# Side-chain edits to a minibinder against a gp6-like head-tail connector protein

## Sequences and site

Target, a phage gp6-like head-tail connector protein from Bacillales (possibly one domain of it): MNSDIITDELLEEFKDRMKISHSAEDESLKKLLFESYEELQDMCGEFSLETSVTGKGLVMERSRYVYNDATEFFEANFKTALMRLGFKNYLATRGISDGGEEV

Starting binder, an 89-residue minibinder: SETKRLIKQLQKILKKVKSKDKKIKKQGVKEFVAVLKELAAVAAKNMKDKDKATLLEIMTETYKELKDKADRAAVLDAIIEFLEKNVAQ

Folding the sequences together gives this model.
Amino acid sequence: MNSDIITDELLEEFKDRMKISHSAEDESLKKLLFESYEELQDMCGEFSLETSVTGKGLVMERSRYVYNDATEFFEANFKTALMRLGFKNYLATRGISDGGEEV
Amino acid sequence: SETKRLIKQLQKILKKVKSKDKKIKKQGVKEFVAVLKELAAVAAKNMKDKDKATLLEIMTETYKELKDKADRAAVLDAIIEFLEKNVAQ
Repeated sequence: MNSDIITDELLEEFKDRMKISHSAEDESLKKLLFESYEELQDMCGEFSLETSVTGKGLVMERSRYVYNDATEFFEANFKTALMRLGFKNYLATRGISDGGEEV
Repeated sequence: SETKRLIKQLQKILKKVKSKDKKIKKQGVKEFVAVLKELAAVAAKNMKDKDKATLLEIMTETYKELKDKADRAAVLDAIIEFLEKNVAQ
């Protein structure tokens, strides 16, 4: 599995959101994060985890839903956010990005 | 048709959004949001591919022309609402 895309920093950020304080699941969590990233790119177009704040957030939210055995609810609950990611990714293919995704 | 009329209206509004006059640009943003919401309500799912392409370009150009954070947010929200109702299938 290409875990280099899923950095240790991203993994720790995800674990903090999940209240996970141990390392016993680290490899499976990286795999889960990577699978979420691949799925979102399939649905919404390619994006970089380093530059897409929206994309990174949705990767973690999908991963949280899968981890909690709630995968079937993710798309409906995040429909607006997924469409926003798709449009933002489309804009990036046109060279249009100015940091409007900053929190 | 009503769809084509609204798309032509959006093309004219884009000229206002491209204006260097801040007052005219702000009016263009308000008009864009209103007209795009009207277009979303007209059920544009049967739009011809050419009209879909024209609309996508108008939405992209409108967003590209905006620097103000509030204007960008309002335009983006209107675009996403339209896409949810008329493209996401």

Helices 3 and 4 of the binder lay against a helical stretch of the target and the start of the loop that follows it. The target presented Met83, Phe87, Tyr90, Leu91 and Ile96 for nonpolar packing, Thr80 for hydrogen bonding, and Arg84 and Arg94 for salt bridges. All structures and outcomes described here were computed, and none was confirmed by experiment.

Each candidate was made from, and compared with, the best design so far, called the parent sequence. Edited residues always belong to the binder.

## The contact faces of helices 3 and 4

The first candidate carried Lys64Arg/Asp77Ala. Lys64, on helix 3, had packed against target Ile96, and Asp77, on helix 4, had formed a salt bridge with target Arg84. The modelled interaction got weaker, and the binder could not be placed with confidence. Alanine offers arginine no polar partner, which may have mattered, but the two edits could not be separated.

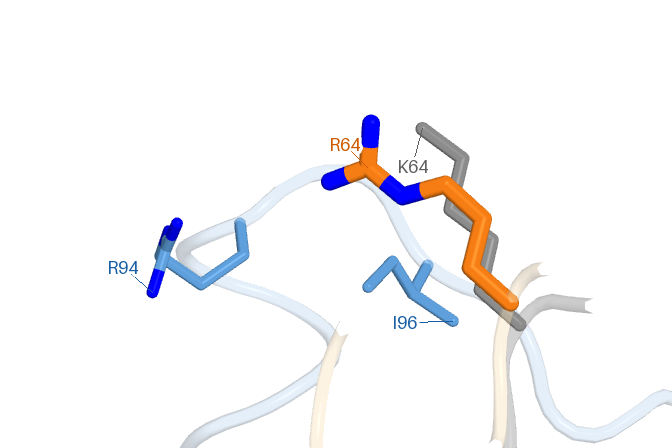
Lys64Arg near target Arg94 and Ile96, with the old side chain in gray, the new one in orange and target residues in blue. The close-ups each come from a single predicted structure, whose polar contacts are dashed; the text follows the consensus of the predictions, so the two can differ.

Tyr63Phe removed the hydroxyl from a helix 3 ring that had rested on target Leu91. This edit was predicted to be strongly deleterious, leaving no reliable binding pose. Phenylalanine should manage similar packing, so the starting contacts did not explain the loss. The hydroxyl possibly had a polar role that they did not reveal.

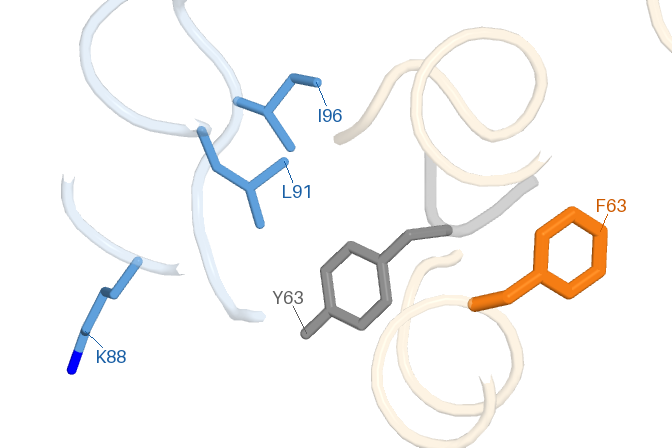
Tyr63Phe with target Lys88, Leu91 and Ile96.

Leu56Trp enlarged the helix 3 residue that had packed against target Tyr90. By the model, the candidate was much less likely to bind, and its position on the target was uncertain. The rigid indole may have been too bulky for a space that suited leucine.

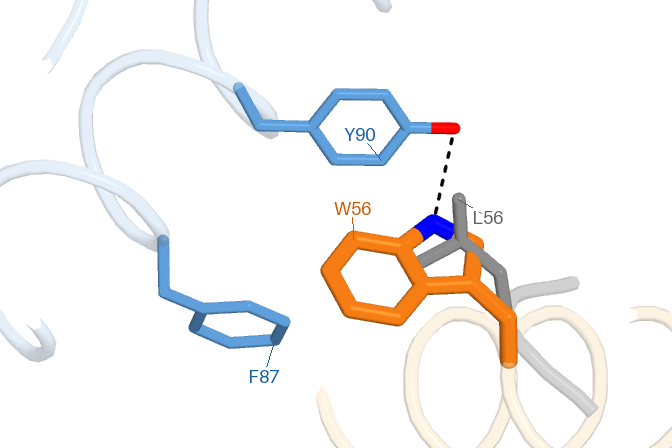
Leu56Trp beside target Phe87 and Tyr90.

Asp77Tyr/Ala88Glu altered the salt-bridge partner of target Arg84, along with a binder loop residue that had only grazed target Met83. The modelled interaction became much weaker, with no well-defined complex. A large ring in place of a short polar group, or a new charge near the methionine, could each have been responsible.

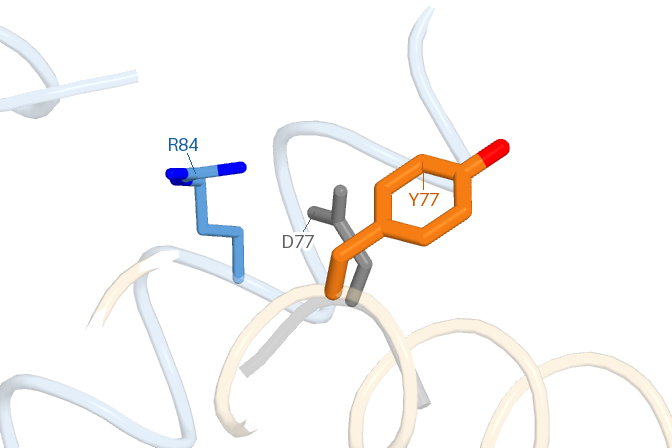
Asp77Tyr next to target Arg84.

Ile80Leu/Leu83Phe reshaped the nonpolar face of helix 4. Ile80 had touched target Met83, Arg84 and Phe87, while Leu83 had touched target Met83 and Phe87. The pair was predicted to be highly deleterious and yielded no dependable pose. Both new residues were hydrophobic, which pointed to shape as the difficulty without showing at which position.

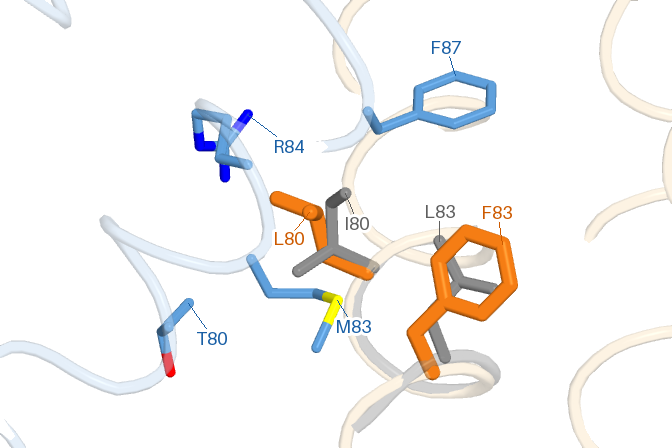
Ile80Leu/Leu83Phe laid onto the parent's pose, with target Thr80, Met83, Arg84 and Phe87.

In Leu56Phe/Glu57Gln, the leucine had lain against target Tyr90 and the glutamate had formed a salt bridge with target Arg94. The model made this candidate less likely to bind and did not settle on a placement. Glutamine retains the length of glutamate but lacks its charge, so the attraction to the arginine was probably reduced. The larger ring at position 56 may also have contributed.

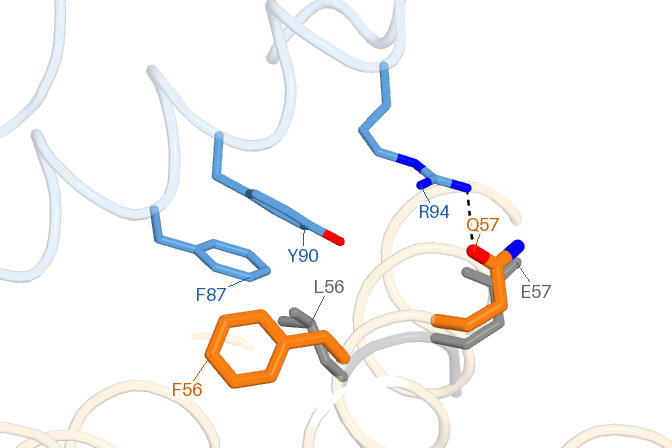
Leu56Phe/Glu57Gln with target Phe87, Tyr90 and Arg94.

Arg72Lys/Ile80Leu combined an edit to a helix 4 residue that had just brushed target Asp98 with an edit to the isoleucine facing target Met83, Arg84 and Phe87. The modelled interaction weakened sharply, and no trustworthy pose emerged. Both candidates containing Leu80 had now fared badly, suggesting that moving the side-chain branch away from the backbone spoiled the fit. That edit was never tested alone, however.

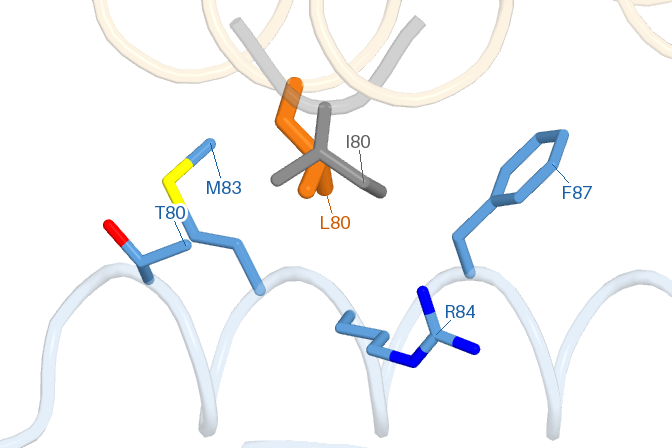
Ile80Leu among target Thr80, Met83, Arg84 and Phe87.

Thr60Ser took a methyl group from a helix 3 residue that had packed against target Leu91. It was predicted to be deleterious, and the docking became uncertain. Since serine keeps the hydroxyl, the likely cost was the small nonpolar surface that threonine presented to the target.

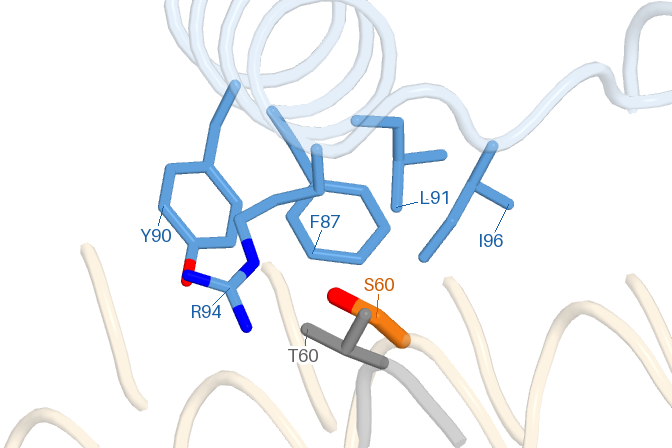
Thr60Ser with target Phe87, Tyr90, Leu91, Arg94 and Ile96.

Leu56Phe/Ile79Lys changed one aliphatic residue on each helix, the first having contacted target Tyr90 and the second target Phe87. Binding was far less likely by the model, which found no convincing arrangement of the two chains. Lysine would have put a charge against a hydrophobic patch, a plausible penalty on top of any crowding from Phe56.

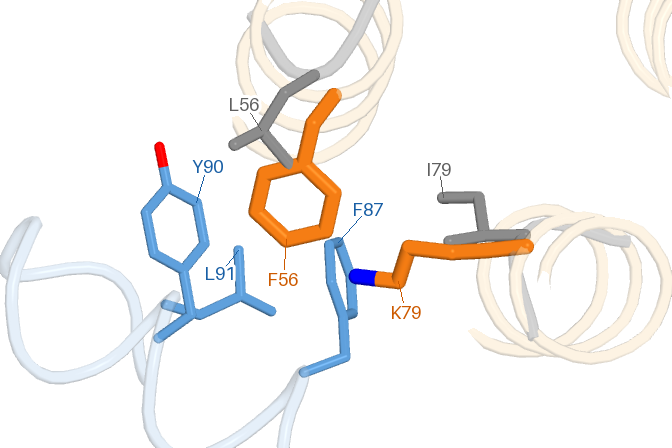
Leu56Phe/Ile79Lys superimposed on the parent's pose, with target Phe87, Tyr90 and Leu91.

Glu57Lys/Leu76Tyr reversed the charge that had paired with target Arg94 and enlarged a helix 4 residue that had packed against target Arg84 and Phe87. The modelled interaction was weaker and lacked a secure pose. Lysine facing arginine would be expected to repel it, and this could have masked whatever the tyrosine did.

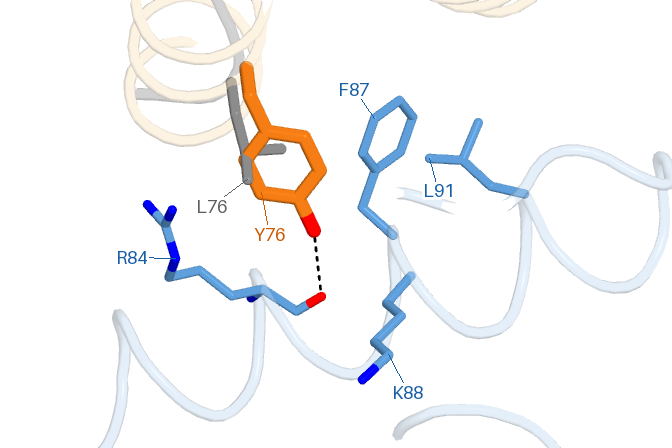
Leu76Tyr with target Arg84, Phe87, Lys88 and Leu91.

Lys64Leu/Arg72Gln removed two positive charges near the target's loop, where Lys64 had packed against target Ile96 and Arg72 had made marginal contact with target Asp98. The prediction was strongly deleterious, and the binder's placement was unresolved. These sparse contacts did not account for so large an effect. One possibility was lost attraction to the acidic tail of the target.

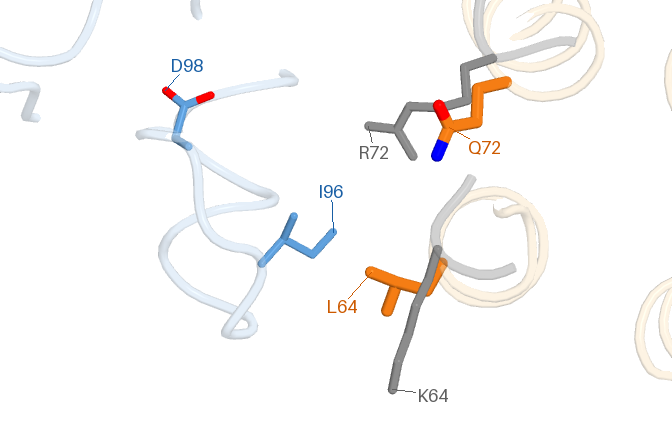
Lys64Leu/Arg72Gln near target Ile96 and Asp98.

## The C-terminal end of helix 4

Glu84Val replaced a residue that had hydrogen-bonded to target Thr80, including its backbone, and packed against target Thr80 and Met83. The modelled interaction got stronger, and this candidate became the parent sequence. Valine gave up those hydrogen bonds, kept both packing partners and added target Lys79. A compact nonpolar group probably suited this patch better than a carboxylate, which is costly to remove from water even when it finds hydrogen bonds.

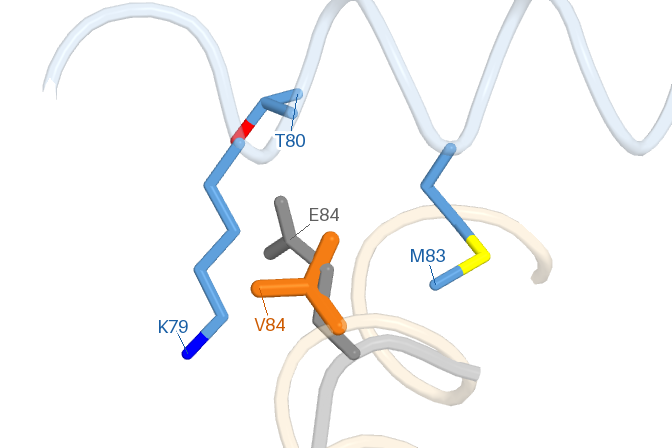
Glu84Val against target Lys79, Thr80 and Met83.

Leu83Phe was then tested alone on the new parent sequence, in which the leucine contacted target Met83 and Phe87. The edit was predicted to be neutral and was not kept. Phenylalanine touched the same residues, and binder Tyr63 and Arg72 gained hydrogen bonds to the backbone of target Asp98 without a net benefit. Position 83 thus appeared to accept either hydrophobic residue. This cast further suspicion on Leu80 in the earlier Ile80Leu/Leu83Phe pair, although the background had since changed.

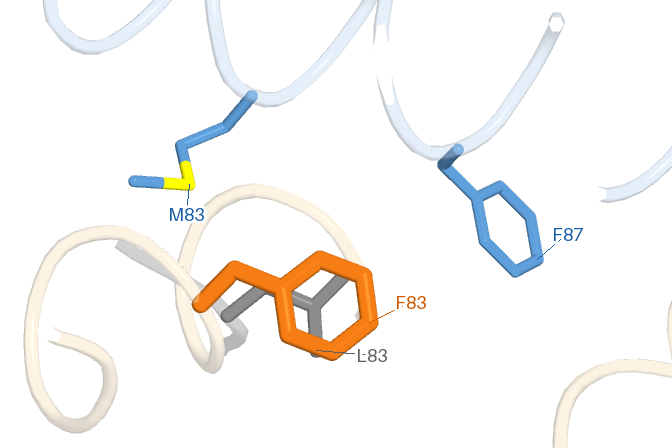
Leu83Phe with target Met83 and Phe87.

## Position 76 and the surrounding residues

Leu76Phe/Ile80Val enlarged one helix 4 side chain and shortened another a turn away. In the parent sequence, Leu76 touched only target Phe87, whereas Ile80 touched target Met83, Arg84 and Phe87. By the model, the candidate was more likely to bind, and both edits were carried forward. Phe76 spread across target Arg84, Phe87, Lys88 and Leu91, while Val80 kept target Met83 and Arg84 but lost Phe87. The ring seemed to fill space that leucine had left open, and valine, branched near the backbone like isoleucine, may have made room for it. Their separate contributions remained unknown.

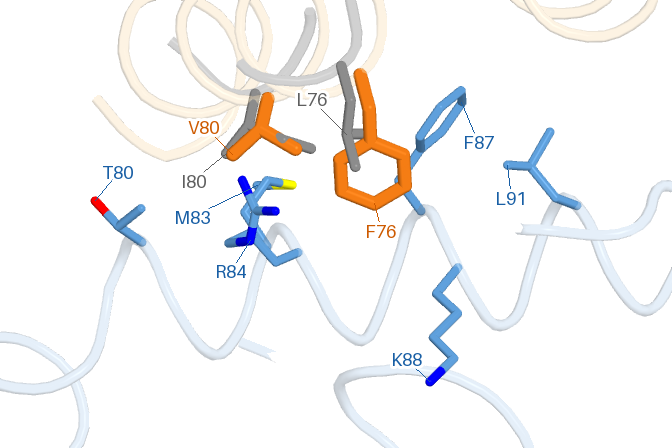
Leu76Phe/Ile80Val with target Thr80, Met83, Arg84, Phe87, Lys88 and Leu91.

Ala73Asn introduced an amide at a helix 4 position that had no consistent contact with the target. The modelled interaction was essentially unchanged, so alanine was retained. Asparagine found no lasting partner either, which probably explained its lack of effect.

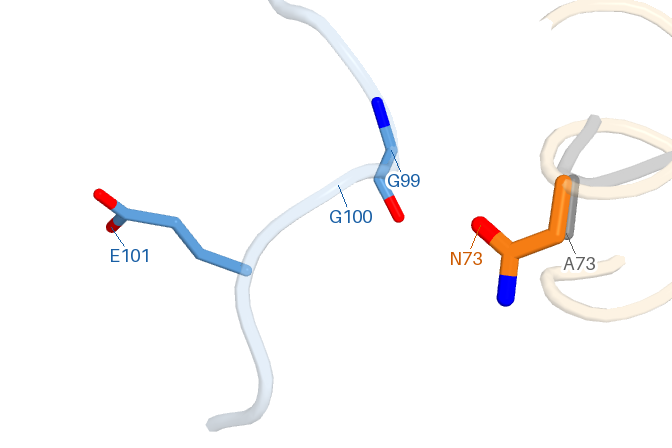
Ala73Asn near target Gly99, Gly100 and Glu101.

Tyr63Gly/Phe76Val replaced an aromatic ring on each helix. Tyr63 by then packed against target Leu91, Ile96 and Asp98 and hydrogen-bonded to the Asp98 backbone, and Phe76 covered target Arg84, Phe87, Lys88 and Leu91. The candidate was much less likely to bind, according to the model, and no credible pose remained. Much of the packing around target Leu91 would have disappeared, and glycine may also have destabilized helix 3.

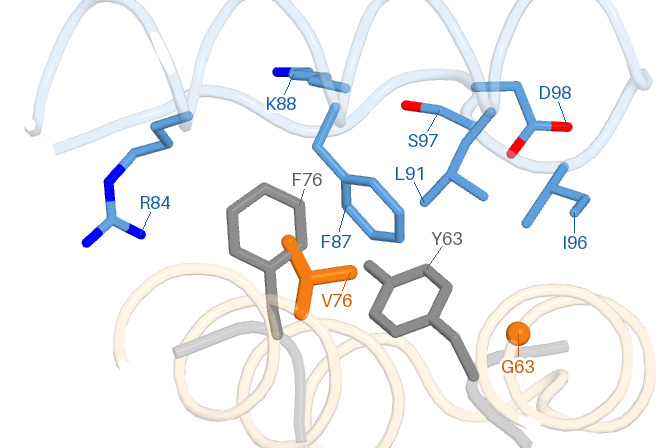
Tyr63Gly/Phe76Val with target Arg84, Phe87, Lys88, Leu91, Ile96 and Asp98.

Phe76Tyr/Asp77Asn added a hydroxyl to the ring lying on target Arg84, Phe87, Lys88 and Leu91, and neutralized the salt-bridge partner of target Arg84. The pair was predicted to be beneficial and formed the next parent sequence. Tyr76 hydrogen-bonded to the backbone of target Arg84 and Lys88 and packed against target Arg84, Phe87, Leu91, Gly99 and Gly100. Asn77 still engaged target Arg84, now through a hydrogen bond.

Nearby, binder Tyr63 gained packing on target Gly99 and a hydrogen bond to the Gly100 backbone. Binder Thr60 shifted from target Tyr90 to Leu91, and Val80 lost contact with target Met83. The two tyrosines may together have held the target's loop against the binder, though neither edit was isolated. The result also suggested that Lys57 had been the liability in the earlier candidate containing Tyr76.

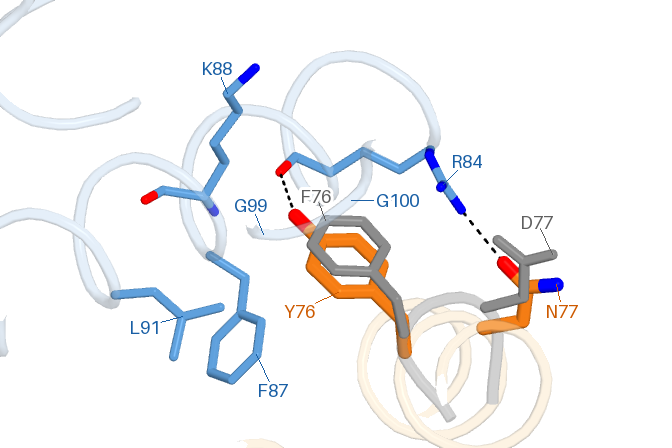
Phe76Tyr/Asp77Asn with target Arg84, Phe87, Lys88, Leu91, Gly99 and Gly100.

Across the interface on helix 3, Leu56His/Glu57Asp altered the residues that packed against target Tyr90 and formed the salt bridge with target Arg94. The modelled interaction became far weaker. His56 still touched target Tyr90, but Asp57 made no persistent contact with the target. Aspartate was apparently too short to reach the arginine despite its matching charge, and the more polar histidine may have added to the loss.

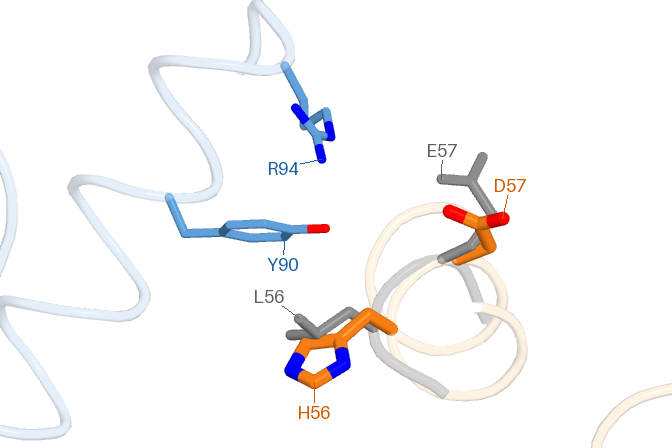
Leu56His/Glu57Asp with target Tyr90 and Arg94.

Tyr76Leu restored the starting residue at position 76, where tyrosine had bonded to the target backbone and spanned the target's helix and loop. The reversion was predicted to be deleterious and was discarded. Leucine touched only target Phe87. In addition, binder Thr60 lost target Leu91, and binder Tyr63 lost its contacts with target Gly99 and Gly100. This single edit suggested that Tyr76 both made its own contacts and supported those of helix 3.

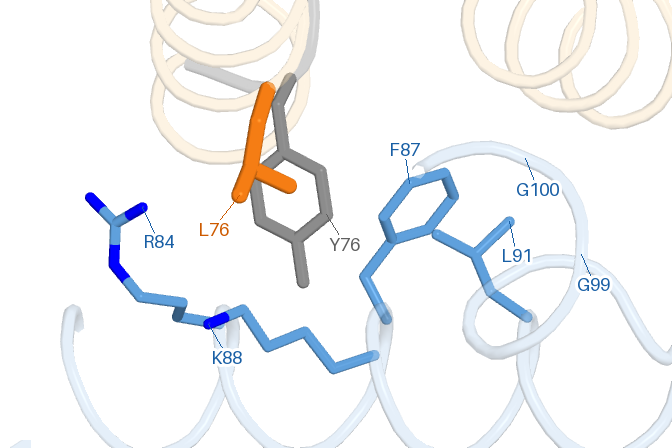
Tyr76Leu with target Arg84, Phe87, Lys88, Leu91, Gly99 and Gly100.

## The complete interface

The best design overall was the Phe76Tyr/Asp77Asn candidate, which differed from the starting binder by Leu76Tyr/Asp77Asn/Ile80Val/Glu84Val.

Final sequence: SETKRLIKQLQKILKKVKSKDKKIKKQGVKEFVAVLKELAAVAAKNMKDKDKATLLEIMTETYKELKDKADRAAVYNAIVEFLVKNVAQ

Its modelled interaction was much stronger than that of the starting binder, and its interface was predicted with confidence. In the final complex, binder Arg72 formed salt bridges with target Asp98 and Glu102, and binder Tyr63 and Ala73 also contacted target Glu102. At the opposite end, the backbones of binder Val84 and Val87 hydrogen-bonded to target Lys79.

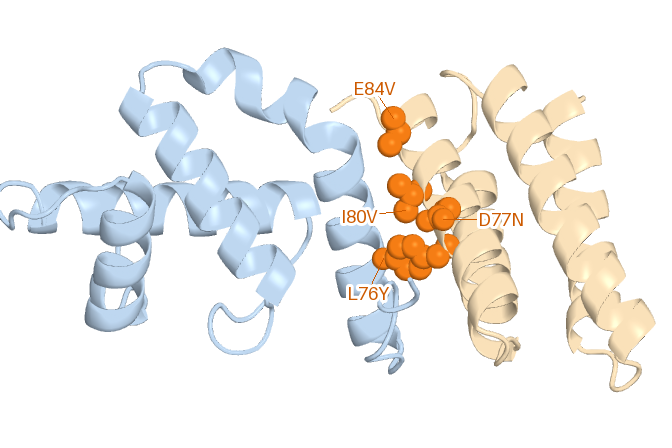
The final complex, with the target in pale blue, the binder in pale orange and side chains that differ from the start as orange spheres.

## What the target wants from a binder

At the center of the interface, the predictions favored tyrosines at binder positions 63 and 76, whose rings packed around target Leu91 and whose hydrogen bonds reached the target backbone. Along helix 4 they favored a hydrophobic face toward target Met83 and Phe87, with isoleucine at 79, leucine or phenylalanine at 83, and valine at 84 in place of glutamate. Position 80 did well with isoleucine or, alongside an aromatic residue at 76, valine. Position 77 appeared to need a short polar partner for target Arg84, but not necessarily a charged one.

On helix 3, the favored residues were leucine at 56 against target Tyr90, threonine at 60 against target Leu91, and glutamate at 57, which had both the charge and the length to pair with target Arg94. Lys64 and Arg72 were best left in place beside the target's loop, although they were only ever changed together with another residue.

Single edits argued against tryptophan at 56, serine at 60, phenylalanine at 63 and leucine at 76. With less certainty, because the edits came in pairs, the predictions also disfavored leucine at 80, lysine at 79, and any shortening, neutralization or charge reversal of Glu57.